Student: What surface does this nanobody cover?

Tutor: A largely helical face of a Mycoplasmopsis HepT-like ribonuclease domain-containing protein, mixing hydrophobic, polar and charged side chains. Structures and binding changes here are computed, not measured in the lab.

Student: The target is: MKYIYKNKEIQDLMDQIHFWTGSIIHCIQKLEYKLALLVSVNKISYWYKKNKNYIEHKQLMIKAEQKAEKELSKLNHESFGRLVNQANQIKILNHNETKELMYIVEFRNKLVHQYFKKLIFSMEDKNIKNILQSDLITFKNIFDISRQWYLNLKQKWIFYAMQYEENIKNN

The starting nanobody, numbered sequentially rather than by an antibody scheme, is: QVQLQESGGGLVQPGGSLRLSCAASGSISSLNVFGWYRQPPGKQREWVATILGYTYTNYADSVKGRFAISRDNAKNTVYLQMNDLKPEDTAVYYCNANLLATHSWGQGTQVTVSS

Predicted starting complex, target first:
């Protein structure tokens, strides 16, 4: 059987590289979406407070939902890095949290734009097995960090959703 | 390019401890991932431990609970604390700095665990 790569061992490692690349991208897109939701809700909460005395409550809720959908659609077209910066500007993320997410942003950018191009040259290296094994370890760790961040943003979402409901109740 | 220099290897009795150091110099990126690998006699190089950023660590099952990887950013130095050493830990230990597909390796330091 002919392999796309040097031999079966390298092919098996590359199959894992492809799998974990897909898993990382999927997880990070879920993370981006959750962060966009957080930013959207925060902006709509601010808009809601500004307009609550001018619009009937039922109409206010309908307009708030429409604005949230529109803002979320806009934010889903933003780069991940710009989204992280927006979240920091509105105080959803503190400095350390921003640094951690920007590390994930920079890693994803390097993975998407550079990794496989650089791997063309690394395939010539006699130590390619060790290179790929080390990259797989890195990929698994990035996936785990990204998944932990998705759960962290889920907790922030719950916190802000509860505050939004309380603001409506006190209206 | 990152340059790596390992030190701290030696001969130790079973149950003993050693601390390996890996001094990094050159063009070090915040995205660099550092790891320890080892090559036992007559075997292929195998992964031991990884530190990603400053807070994320992971270990091979064979060393979990016995080895600890750490990083001192002020000194650009990565450490491997090895406790409860066993004869099967005998190997040349290599430090690795990687930035996805771009890897630097040290020359290795010998660790021998023998009675």
């Amino acid at each position: 059987m002919k392999y796309i790569y040097k031999n079966k061992e390298i092919q098996d490692l590359m199959d894992q590289i492809h799998f974990w690349t897909g898993s990382i991208i999927h997880c990070i897109q879920k993370l981006e979406y959750k962060l966009a939701l957080l930013v959207s809700v925060n902006k709509i909460s601010y808009w809601y407070k500004k307009n609550k005395n001018y619009i009937e409550h039922k109409q206010l809720m309908i307009k708030a939902e429409q604005k949230a959908e529109k803002e979320l659609s806009k934010l889903n077209h933003e780069s991940f890095g710009r989204l992280v910066n927006q979240a920091n500007q509105i105080k959803i993320l503190n400095h350390n949290e921003t640094k951690e997410l920007m590390y994930i942003v920079e890693f994803r950018n390097k993975l998407v734009h550079q990794y496989f191009k650089k791997l063309i040259f690394s395939m010539e290296d006699k130590n390619i097995k060790n290179i790929l094994q080390s990259d797989l370890i890195t990929f698994k760790n990035i996936f785990d960090i990204s998944r932990q961040w998705y759960l962290n943003l889920k907790q922030k979402w719950i916190f802000y959703a509860m505050q939004y409901e309380e603001n409506i109740k006190n209206n | 390019q990152v340059q790596l220099q390992e030190s701290g290897g030696g001969l130790v009795q079973p149950g003993g401890s050693l601390r390996l150091s890996c001094a990094a110099s050159g063009s070090i990126s915040s995205l660099n991932v550092f790891g320890w690998y080892r090559q036992p006699p007559g075997k292929q190089r195998e992964w031991v431990a990884t530190i990603l950023g400053y807070t994320y660590t992971n270990y091979a099952d064979s060393v979990k609970g016995r080895f600890a990887i750490s990083r001192d950013n002020a000194k650009n130095t990565v450490y491997l604390q090895m406790n409860d050493l066993k004869p099967e830990d005998t190997a040349v230990y290599y430090c690795n700095a990687n930035l996805l597909a771009t890897h630097s390796w040290g020359q290795g330091t010998q660790v021998t665990v023998s009675s």

Can you tell me whether replacing its Leu31 with Lys, Thr50 with Val and Asn96 with Lys improves or worsens binding?

Tutor: On the target, Leu31 in CDR1 packs against Tyr103, Glu106 and Lys110, Thr50 in CDR2 grazes Ile137 and Asn141, and Asn96 in CDR3 hydrogen-bonds to Ser134. The variant is predicted to worsen binding. Lys31 forms a salt bridge with Glu106 but loses the other packing, perhaps a poor trade.

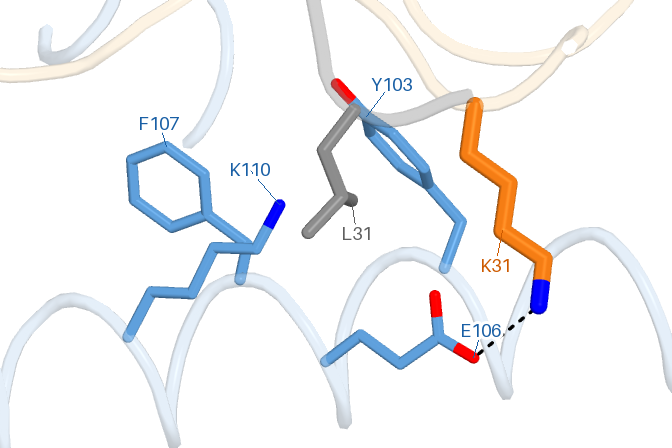
Leu31 to Lys near target Tyr103, Glu106 and Lys110, with the old side chain gray, the new orange and target residues blue. In every panel, a dashed line is a polar contact in that particular model; the discussion ignores those that don't recur across predictions.

Student: Is Thr50 to Ser with Asn98 to Thr expected to enhance or reduce affinity?

Tutor: Like Thr50, Asn98 makes only glancing contacts, with target Ser134, Asp135 and Thr138. Affinity is expected to fall sharply. The new residues also touch lightly, but binder Leu99 and Leu100 lose some packing, suggesting that CDR3 shifts.

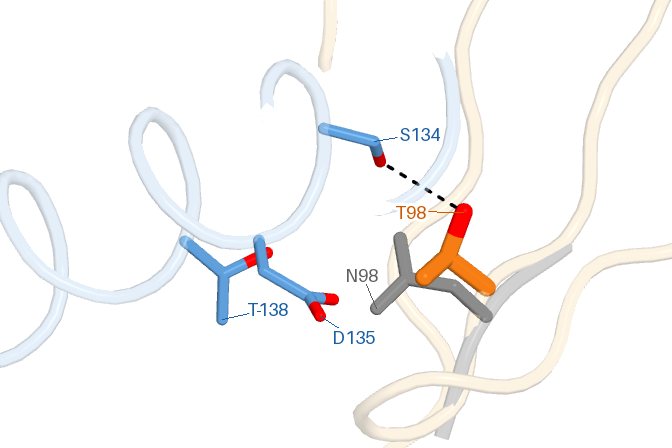
Asn98 to Thr near target Ser134, Asp135 and Thr138.

Student: Explain how Leu52 to Phe, Tyr56 to Trp and Asn58 to Leu change binding.

Tutor: In CDR2, Leu52 rests on target Tyr103, Asn141, Ile142 and Ile145, Tyr56 on Ile145, and Asn58 brushes Asn141. Predicted binding erodes. Packing actually expands, with Trp56 reaching target Glu100 and Tyr103, so contacts don't explain the decline.

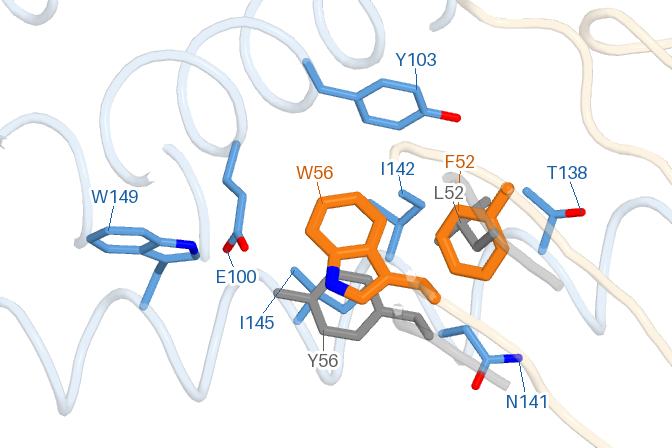
Leu52 to Phe and Tyr56 to Trp near target Glu100, Tyr103 and Ile145.

Student: Do Leu52 to Ile, Gly53 to Glu and Asn58 to Met improve or worsen binding?

Tutor: Gly53, beside Leu52, only skims target Tyr103. Modelled binding worsens greatly. Ile52 lacks leucine's contacts with Ile142 and Ile145, and Glu53 adds charge without packing. Either could contribute, but neither is tested alone.

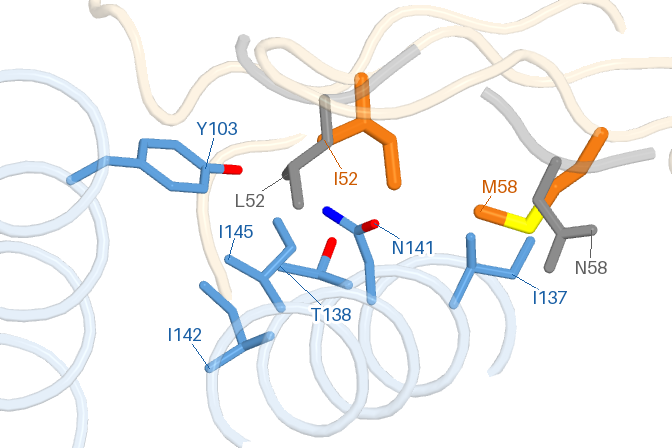
Leu52 to Ile and Asn58 to Met near target Tyr103, Asn141 and Ile145.

Student: Should Tyr56 to Phe, Leu100 to Trp and Ala101 to Arg enhance or reduce affinity?

Tutor: Binder Leu100 nestles among target Phe107, Lys110, Tyr115 and Phe139. Ala101 meets Tyr115 and Lys118, its backbone hydrogen-bonding to Ser122 and Asp135. A large reduction is expected. No reliable bound arrangement emerges; the bulkier CDR3 side chains may simply not fit.

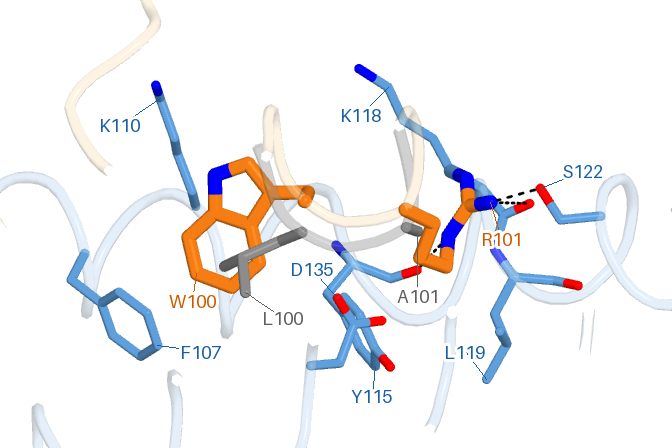
Leu100 to Trp and Ala101 to Arg near target Phe107, Tyr115 and Lys118.

Student: How do Val33 to Ile and Leu52 to Val change binding?

Tutor: Val33 lightly touches target Tyr103 and Thr138, while Leu52 reaches Ile142 and its neighbours. Computed binding weakens. Ile33 packs on Thr138, but Val52 misses Ile142, possibly because it is too short.

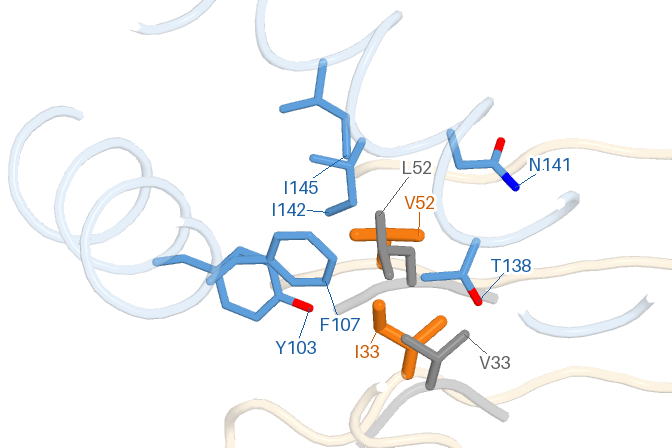
Leu52 to Val and Val33 to Ile near target Thr138 and Ile142.

Student: Can you tell me whether Gly53 to Met improves or worsens binding?

Tutor: Glycine has no side chain to offer nearby target Tyr103. The prediction improves, making this the running best. Met53 lies against target Glu100, Tyr103 and Ile145, although Leu52 relinquishes Tyr103. Its flexible, nonpolar chain probably covers previously unused surface.

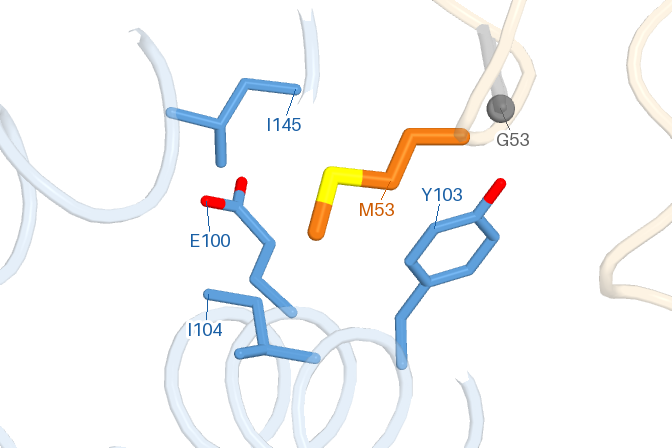
Gly53 to Met near target Glu100, Tyr103 and Ile145.

Student: On that background, are Ser30 to Asn, Leu52 to His and Leu99 to Phe expected to enhance or reduce affinity?

Tutor: Ser30 grazes target Tyr103 and Glu106, Leu52 holds Asn141, Ile142 and Ile145, and Leu99 leans on Lys110. Expected affinity drops steeply. His52 hydrogen-bonds to Tyr103, but both it and Met53 lose Ile145. A polar ring may suit this greasy patch poorly.

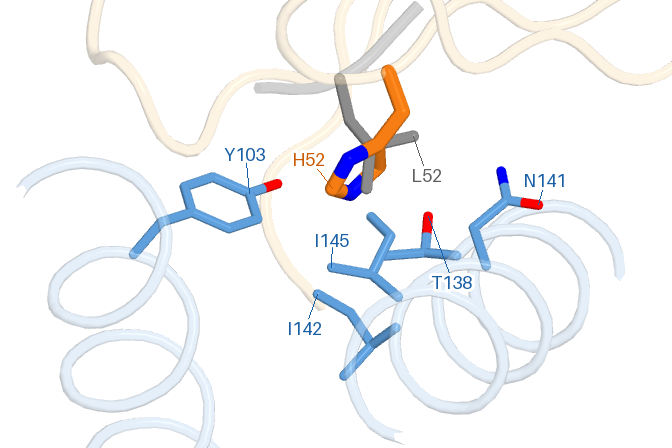
Leu52 to His near target Tyr103, Ile142 and Ile145.

Student: Explain briefly how Tyr56 to Ser changes binding.

Tutor: The tyrosine covers target Ile145. The replacement erodes predicted binding. Serine hardly reaches Ile145, suggesting that the ring's packing is useful.

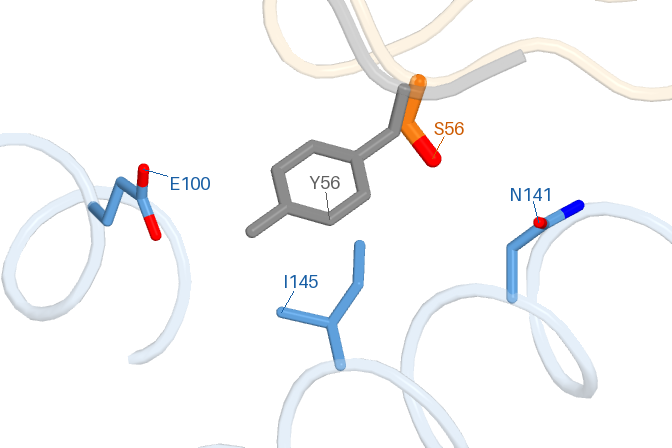
Tyr56 to Ser near target Asn141 and Ile145.

Student: Do Ser30 to Leu, Met53 to Trp and Asn96 to Leu improve or worsen binding?

Tutor: Ser30 is peripheral, Met53 spans target Glu100, Tyr103 and Ile145, and Asn96 bonds to Ser134. Binding is predicted to worsen. Trp53 trades Ile145 for target Lys99, and leucine's side chain cannot hydrogen-bond to Ser134. Both losses may matter.

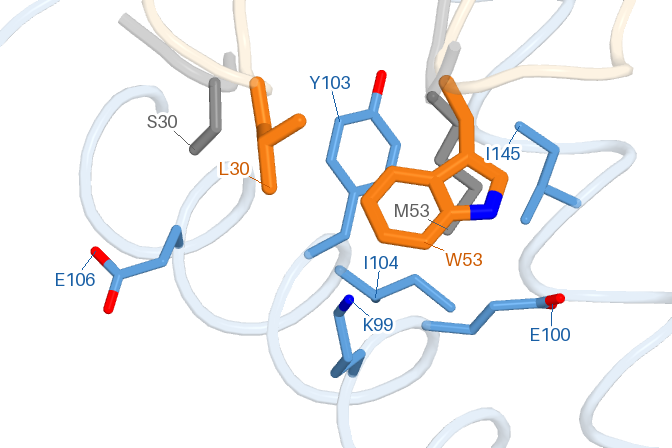
Met53 to Trp and Ser30 to Leu near target Lys99, Tyr103 and Ile145.

Student: Is Leu52 to Ser expected to enhance or reduce affinity?

Tutor: The leucine still packs against target Asn141, Ile142 and Ile145. A large reduction is expected. Serine loses that packing, and binder Met53 and Tyr56 also release Ile145, so position 52 seems to anchor its neighbours.

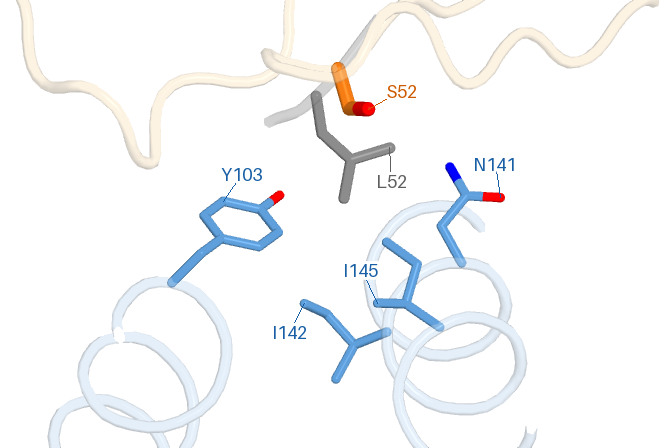
Leu52 to Ser near target Asn141, Ile142 and Ile145.

Student: How do Leu31 to Met and Leu100 to Lys change binding?

Tutor: In the running best, both leucines contact target Phe107 and Lys110, among other residues. Modelled binding erodes badly. Both replacements lose Phe107, and binder Lys100 also gives up Tyr115 and Phe139. Its positive charge sits near target Lys110, probably adding repulsion.

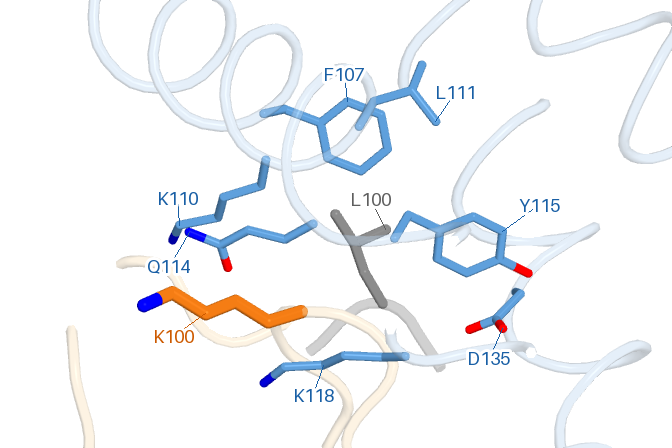
Leu100 to Lys near target Phe107, Lys110 and Tyr115.

Student: Can you tell me whether Leu52 to Gly with Asn96 to Gln improves or worsens binding?

Tutor: These residues contact the target's Ile142 patch and Ser134, respectively. The prediction is far worse. Gln96 keeps its hydrogen bond, but Gly52 vacates the patch, and framework Tyr37 and Gln44 lose bonds to target Ser134 and Lys129. Losing the anchor plausibly unsettles the wider interface.

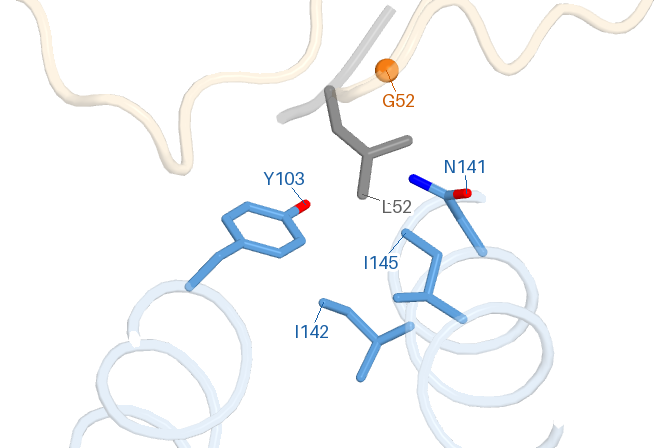
Leu52 to Gly near target Asn141, Ile142 and Ile145.

Student: Should Ser30 to Asn, Leu31 to Ile and Leu52 to Ser enhance or reduce affinity?

Tutor: Ser30 touches little, whereas Leu31 packs on target Tyr103, Glu106, Phe107 and Lys110, and Leu52 on the Ile142 patch. Expected affinity plunges. Ile31 keeps no stable contact, but Ser52 is very damaging alone, so isoleucine's share is unclear.

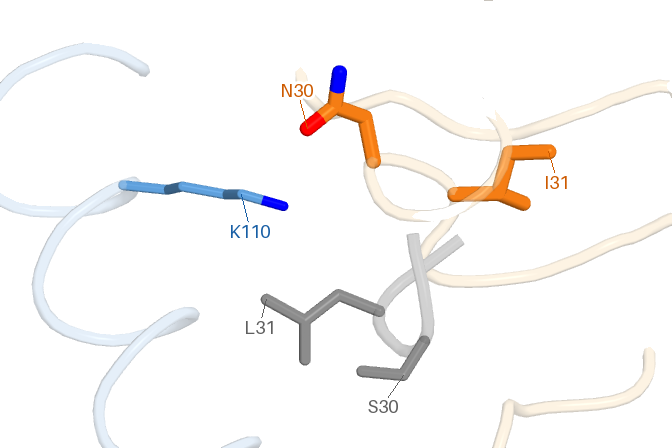
Leu31 to Ile and Ser30 to Asn near target Lys110, with the old binder overlaid on the new pose.

Student: Explain how Leu52 to Ile and His103 to Asn change binding.

Tutor: Leu52 occupies its usual patch. Binder His103 packs on target Ile131 and Ser134 and hydrogen-bonds to Asp135. Predicted binding gets a boost, and this becomes the running best. Ile52 now reaches target Tyr103, Asn141, Ile142 and Ile145, while binder Asn103 bonds to Ser134, Asn98 to Asp135 and Tyr56 to Asn141. Either replacement could be responsible; Ile52's earlier showing suggests that its companions matter.

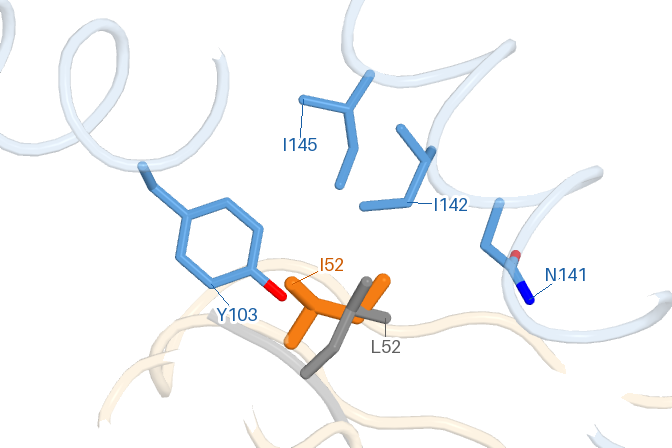
Leu52 to Ile near target Tyr103, Ile142 and Ile145.

Student: With those kept, do Thr50 to Val, Tyr54 to Asp and Leu99 to Thr improve or worsen binding?

Tutor: Thr50 brushes target Ile137 and Asn141; Tyr54 and Leu99 have no steady contact here. Computed binding improves, giving a new running best. Val50 packs on Ile137, Asp54 makes no lasting contact and Thr99 grazes Lys110. Swapping a hydroxyl for a methyl beside Ile137 may help, but Val50 also appears in the first, weaker variant, so credit is uncertain.

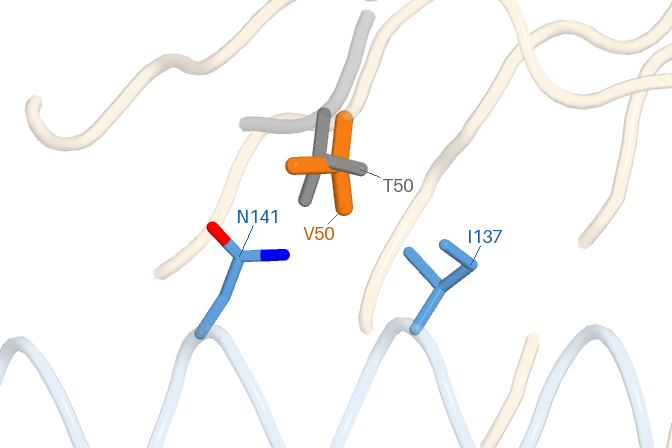
Thr50 to Val near target Ile137 and Asn141.

Student: Which design is best overall?

Tutor: That last one, with a confidently modelled interface and far better predicted binding than the start. It carries Val50, Ile52, Met53, Asp54, Thr99 and Asn103: QVQLQESGGGLVQPGGSLRLSCAASGSISSLNVFGWYRQPPGKQREWVAVIIMDTYTNYADSVKGRFAISRDNAKNTVYLQMNDLKPEDTAVYYCNANTLATNSWGQGTQVTVSS

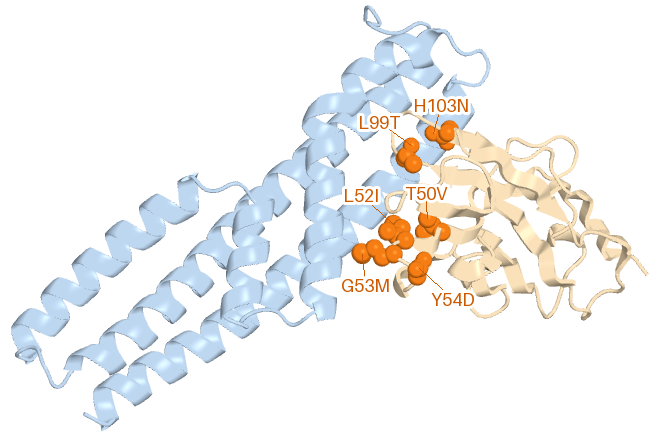
The final complex, target pale blue and binder pale orange, with changed side chains as orange spheres.

Student: So what does this target want from a binder?

Tutor: The predictions favor covering target Tyr103, Ile142 and Ile145 with leucine or isoleucine at binder position 52, methionine at 53 and tyrosine at 56. They favor keeping binder Leu31 and Leu100 against Phe107 and Lys110, with small Ala101 alongside. Target Ser134 and Asp135 appear to suit hydrogen-bonding partners, here asparagines at 96, 98 and 103, while Ile137 takes nonpolar packing from Trp47 and Val50. They disfavor small or polar residues at 52 and serine at 56 and, less certainly because these come with other replacements, lysine at 31 or 100 and extra bulk at 100 and 101.